# Reshaping a minibinder against a Flavobacteriales META domain

The starting design was a 90-residue minibinder that laid its fourth strand along a META domain-containing protein from a Flavobacteriales bacterium, with its first helix resting alongside.

Target sequence: MKTTSIALLLLITLTANKCVNKAGPDLAAMKEKKWVVETLNGLRPELPDGAERPWLKLAGDQLQGFGGCNSLMGSYVLDGEKLSFSGIGSTKKYCEGIQPTENAVKEMLGKVDSFKLDGDQLRLLGSGKELAALRGE

Starting binder: GYYEEEEMKVYFYDEDTGEEILLYVKRSMYYDEEDDEYYYHLELESDDGDYEFEFYHKGKEDLSARELLDKYFDMIKMLSGKNFELVYLN

Binder residues E52, E54 and Y56 made backbone hydrogen bonds with target K92, S90 and I88, respectively, while binder F53 and F55 lay against target T91 and G89. Binder E43 and E54 formed salt bridges with target K92 and K106, respectively. From the helix, Y72 touched target G87, and M75, M78 and L79 gathered around target M73.

All structures and outcomes here are computational predictions, untested by experiment. Each step applied edits to the reference, the best design up to that point. Edits always name binder residues.

## Step 1. E43S and E54D

E43, on the third strand, formed a salt bridge with target K92; E54 bonded to the backbone of target S90, touched K92 and paired with K106. With E43S and E54D, the design ranked far worse and was dropped. D54 kept those contacts, but S43 offered K92 only a hydrogen bond. Either the lost charge or aspartate's shorter reach may have been responsible.

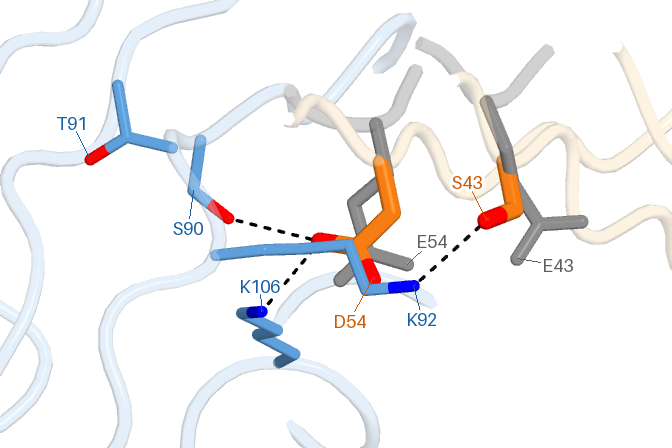
E54D and E43S near target S90, T91, K92 and K106, with old side chains gray, new ones orange and target residues blue. Only one of the repeated predictions is pictured each time, with dashes for its possible hydrogen bonds; only those that persist from model to model count as bonds in the text.

## Step 2. Y56E and M78Q

Y56 held the backbone of target I88, and M78 leaned on target M73. Together, Y56E and M78Q gave a predicted gain and became part of the reference. E56 preserved the backbone bond, while Q78 stayed against M73 and added a hydrogen bond to target Q62. Glutamine's flexible stem and polar tip plausibly suited both neighbours, although E56 may also have contributed.

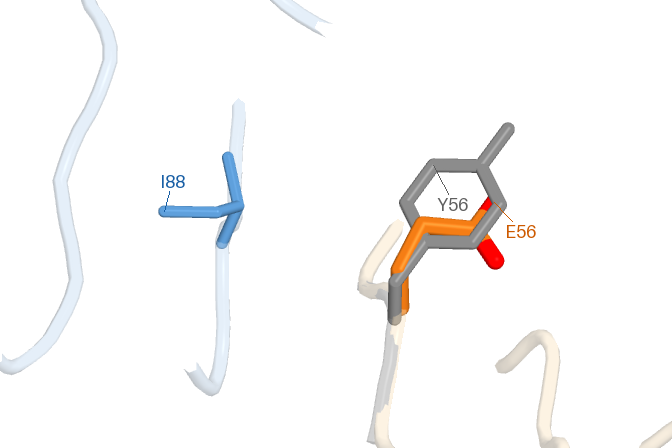
Y56E beside target I88.

## Step 3. M75L and Q78H

In the helix, M75 touched target M73 and G74, and Q78 touched M73 and bonded to Q62. The modelled interface deteriorated sharply with M75L and Q78H, so neither was kept. L75 retained both neighbours, but H78 lost the bond to Q62. That loss, or a poorer fit of branched leucine, could have mattered.

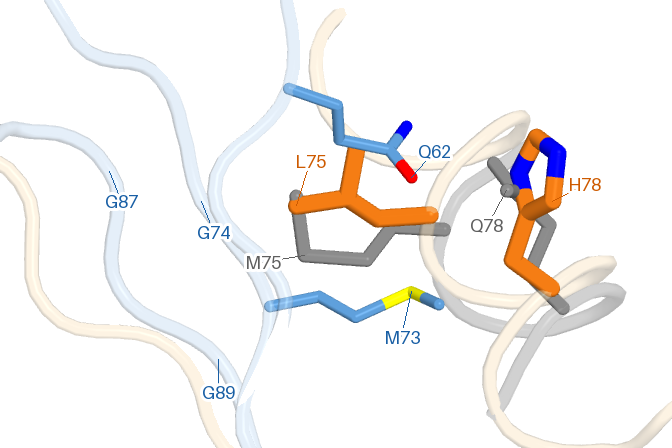
M75L and Q78H near target Q62, M73, G74, G87 and G89.

## Step 4. E43D and E52A

Both glutamates touched target K92, E43 with a salt bridge and E52 with a backbone hydrogen bond. The design carrying E43D and E52A ranked better and became the reference. D43 kept the salt bridge, A52 kept the backbone bond and side contact, and binder E45 formed a new salt bridge with K92. Trimming these side chains probably made room for E45 to reach the lysine.

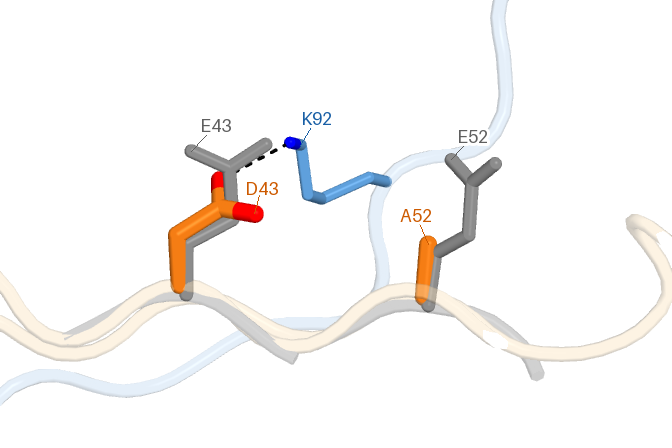
E52A and E43D around target K92.

## Step 5. E15Q and Y39N

Neither E15, in a loop, nor Y39, on the third strand, made lasting contact with the target. E15Q and Y39N were predicted to be harmless but no help, and the reference stood. The new residues also stayed clear of the target, which likely explained the indifference.

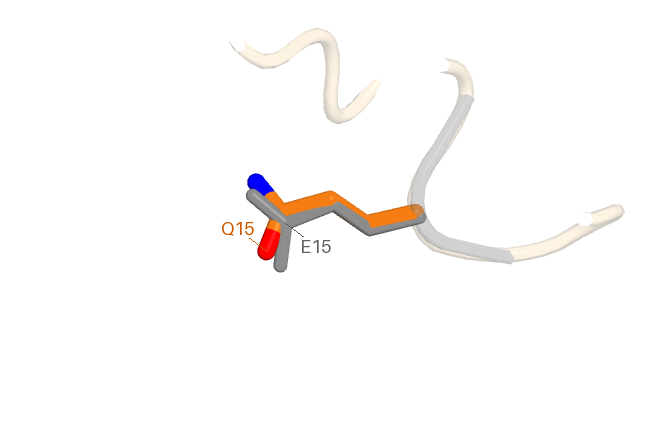
E15Q, with no target residue near enough to draw.

## Step 6. E54I and Q78Y

E54 paired with target K106, and Q78 bonded to target Q62. Predicted binding was weaker with E54I and Q78Y, and both were discarded. I54 kept its contacts with S90 and K92 but had no charge for K106. Y78 still touched M73, but bonded to and rested against target Q64 instead of Q62. The new partner apparently did not offset the losses.

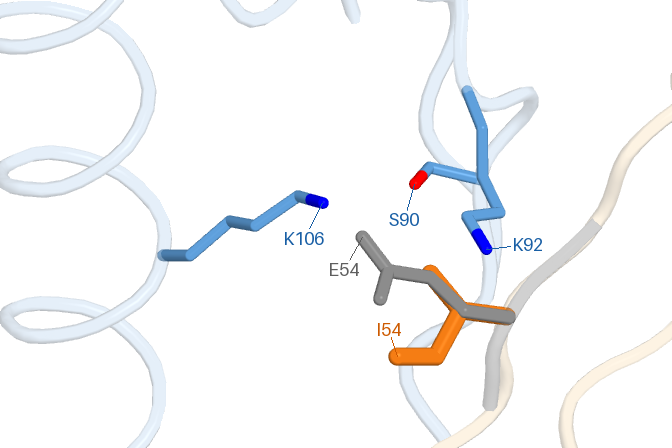
E54I with target S90, K92 and K106.

## Step 7. E56Y and Q78M

E56 held the backbone of target I88, while Q78 touched target Q62 and M73. E56Y and Q78M, which restored the starting residues, produced a predicted loss and were set aside. Y56 kept the backbone bond, and M78 touched only M73. This agreed with step 2 and again suggested a role for the Q62 bond, without separating the two positions.

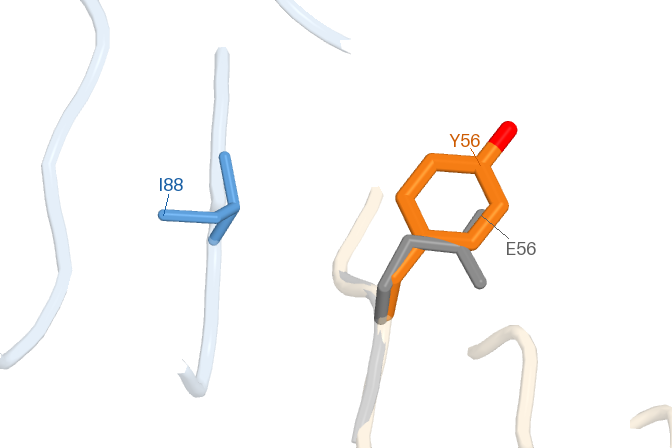
E56Y next to target I88.

## Step 8. E7K and Y88L

E7, on the first strand, and Y88, in a loop, both lay outside the interface. After E7K and Y88L the ranking was essentially unchanged, as was the reference. Neither replacement engaged the target, so even a charge reversal seemed to matter little here.

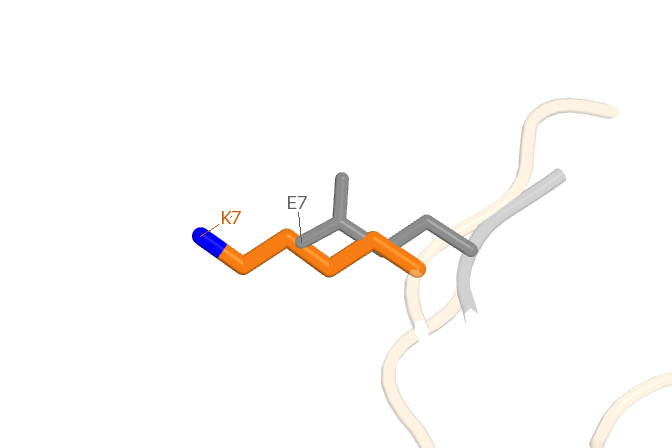
E7K, with no target residue within drawing range.

## Step 9. Y24N and D47E

Y24, on the second strand, and D47, in a loop, had no persistent target partners. Y24N and D47E made no appreciable predicted difference and were not adopted. N24 and E47 found no partners either, presumably leaving the interface much as it was.

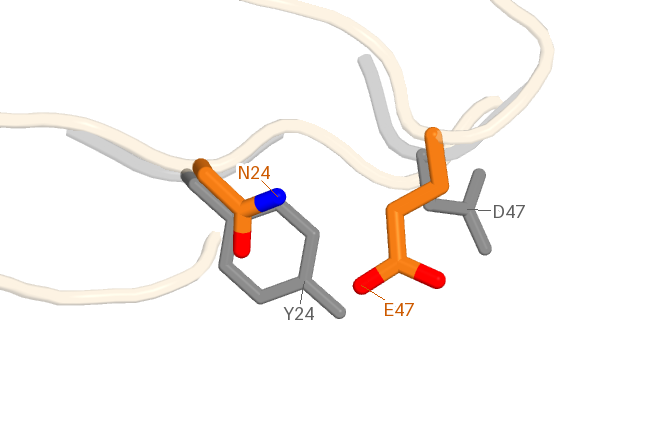
Y24N and D47E, with no target residue close enough to show.

## Step 10. A52L and Y72L

A52 sat against target K92, and Y72 covered target G87. A52L and Y72L brought a large predicted loss, and the reference stayed. L52 kept its K92 contacts, but the E45 salt bridge disappeared. L72 left G87 and only grazed M73.

Elsewhere, binder F55 gained contact with target G87 and I88, and binder I76 with M73, while Q78 left M73 and L79 left target S71. Crowding near K92 and the loss of a flat ring over glycine were both plausible causes.

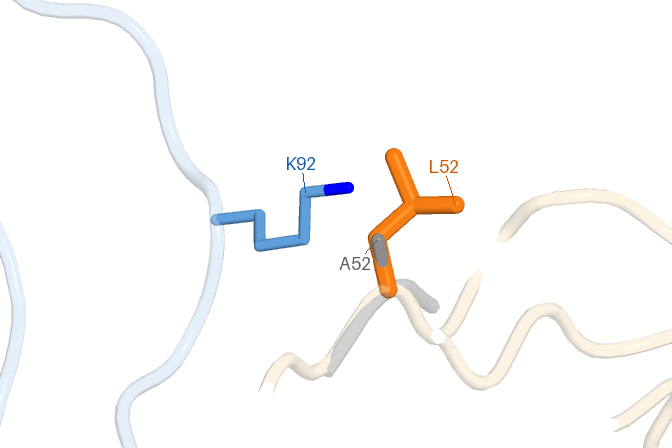
A52L beside target K92.

## Step 11. E45Q and L79G

E45 paired with target K92, and L79 nestled among target S71, M73 and S90. The design with E45Q and L79G ranked far worse and was abandoned. Uncharged Q45 merely brushed K92, and G79 scarcely reached M73. Binder F55 picked up M73 and M75 picked up Q62, while Q78 lost M73. Besides the missing charge, glycine probably left a hollow and may have loosened the helix.

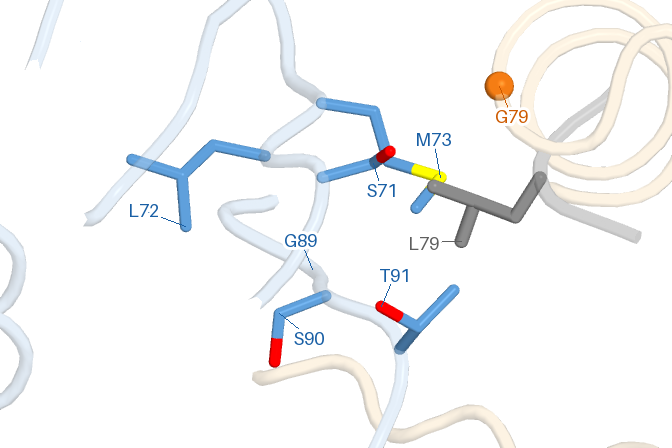
L79G facing target S71, L72, M73, G89, S90 and T91.

## Step 12. E56L and M75Q

E56 bonded to the backbone of target I88, and M75 lay across target M73 and G74. E56L and M75Q were predicted to be harmful and were not retained. L56 added a backbone bond to target G87, but Q75 lost G74 and hardly met M73. A polar amide was probably a poor substitute for methionine on this patch, though the leucine could have shared the cost.

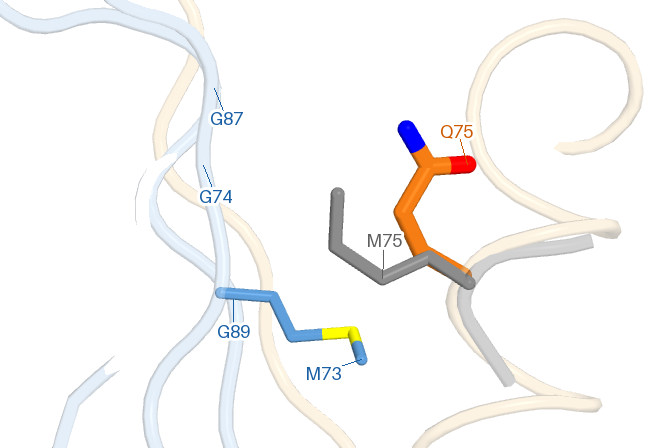
M75Q near target M73, G74, G87 and G89.

## Step 13. A52D and E54N

Both A52 and E54 touched target K92, and E54 also paired with K106. With A52D and E54N, predicted binding was much weaker, leaving the reference in place. The backbone bonds survived, but N54 lost the K106 salt bridge and E45 lost its bridge to K92. D52 formed none in return, and may have crowded or repelled E45.

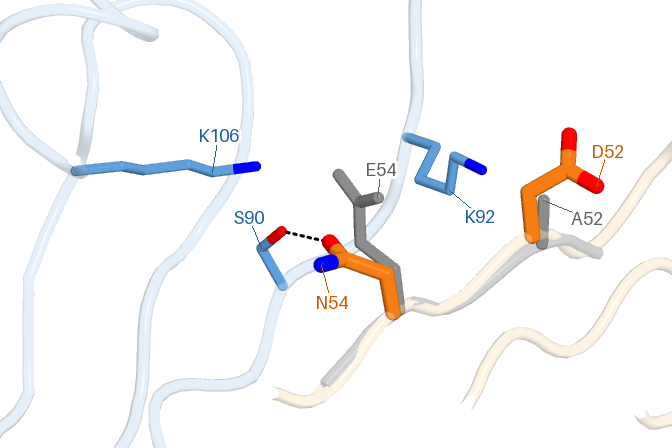
E54N and A52D with target S90, K92 and K106.

## Step 14. E54M and Q78D

E54 supplied the charge opposite target K106, and Q78 the amide opposite target Q62. The modelled interface deteriorated under E54M and Q78D, which were dropped. M54 still held S90 and K92, and D78 still touched M73, but the links to K106 and Q62 were gone. Methionine lacked the charge, and aspartate was probably too short.

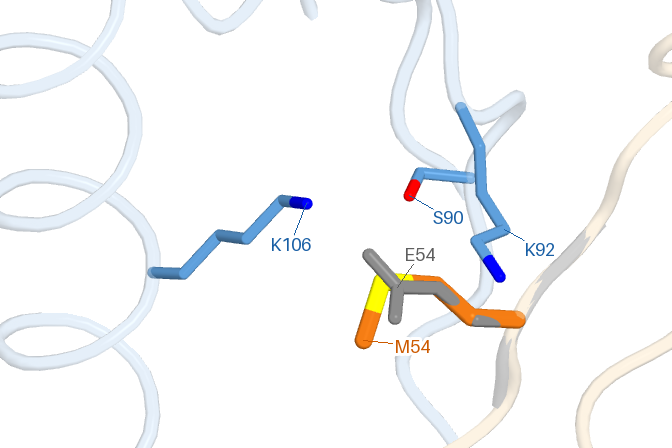
E54M alongside target S90, K92 and K106.

## Step 15. E45S and L79W

E45 formed a salt bridge with target K92, and L79 touched target S71, M73 and S90. The variant with E45S and L79W ranked worse and was passed over. S45 lost touch with the target. W79 hydrogen-bonded to S71 and lay against S71, M73 and T91, giving up S90. Binder F53 and F55 gained contact with M73 as Q78 lost it. The bulky ring seemed to rearrange the packing without making up for the lost bridge.

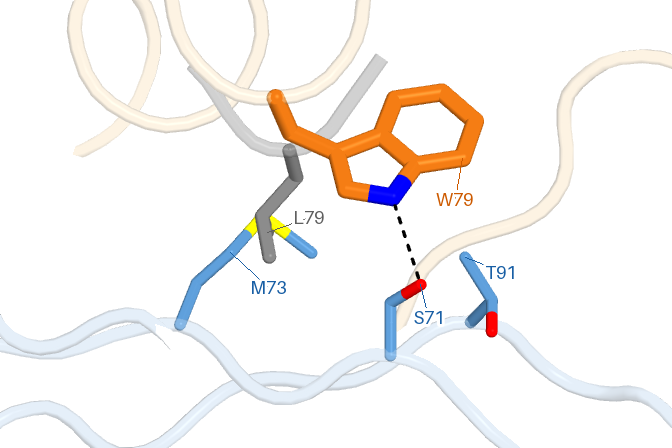
L79W with target S71, M73 and T91, the old binder overlaid on the new pose.

## Step 16. A52W and M75I

A52 bonded to the backbone of target K92, and M75 spanned target M73 and G74. A52W and M75I were predicted to be very harmful, and neither was carried forward. W52 still touched K92, but the backbone bond and the E45 salt bridge both vanished. I75 reached only M73. Tryptophan's bulk probably disturbed the strand pairing, while isoleucine lacked methionine's reach.

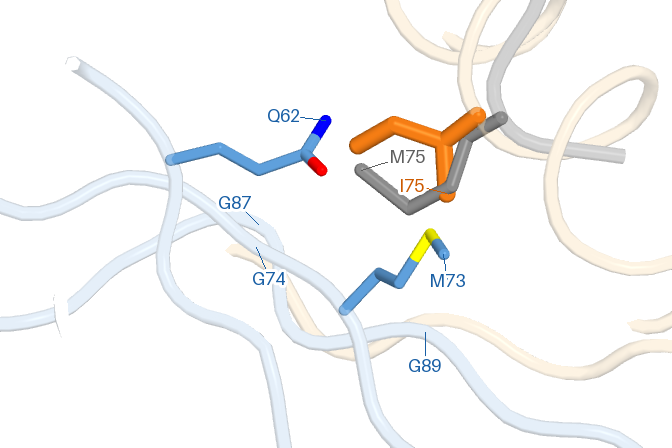
M75I near target Q62, M73, G74, G87 and G89.

## Step 17. A52E and E56Y

A52 and E56 made backbone bonds to target K92 and I88, respectively. Restoring the starting residues through A52E and E56Y gave a predicted loss, so the reference held. Both bonds persisted, but E45 again lost K92, even with D43 present. This suggested that the small residue at 52 had enabled that bridge, although Y56 may also have lowered the ranking.

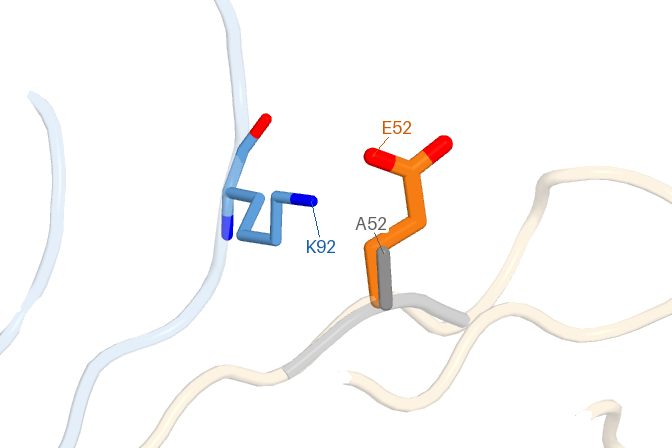
A52E against target K92.

## The final design

The best design came from step 4 and carried E43D, E52A, Y56E and M78Q. It ranked better than the start, and its interface was predicted with confidence.

Final binder: GYYEEEEMKVYFYDEDTGEEILLYVKRSMYYDEEDDEYYYHLDLESDDGDYAFEFEHKGKEDLSARELLDKYFDMIKQLSGKNFELVYLN

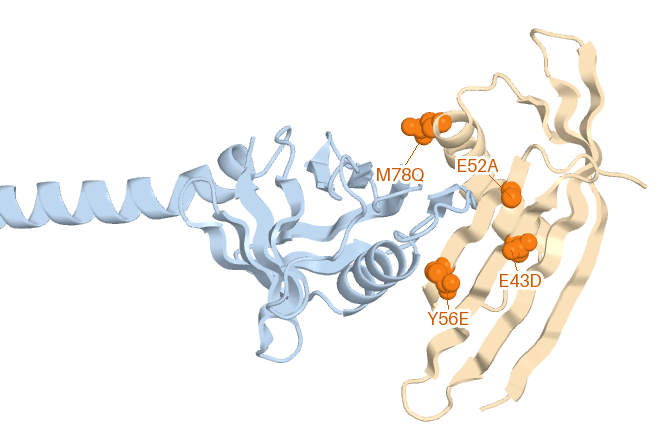
The whole final complex, with the target pale blue, the binder pale orange and side chains that differ from the start as orange spheres.

## What the target wants from a binder

The predictions favor a strand at binder positions 52 to 56, paired with the backbone of target I88, S90 and K92. They favor acids at 43 and 45 facing K92, and glutamate at 54 facing K106. Alanine suited position 52, since every larger residue tried there coincided with loss of the E45 bridge. Glutamate was preferred at 56, for reasons its contacts did not explain. F53 and F55 lay against target T91 and G89 but were never varied.

On the helix, the predictions favor tyrosine at 72 over target G87, methionine at 75 across M73 and G74, glutamine at 78 reaching Q62, and leucine at 79 among S71, M73 and S90.

They argue against removing the acids, enlarging position 52, putting a branched or polar residue at 75, and making 79 either tiny or bulky. Edits away from the interface changed little. Because all edits came in pairs, each single-residue preference remains an inference.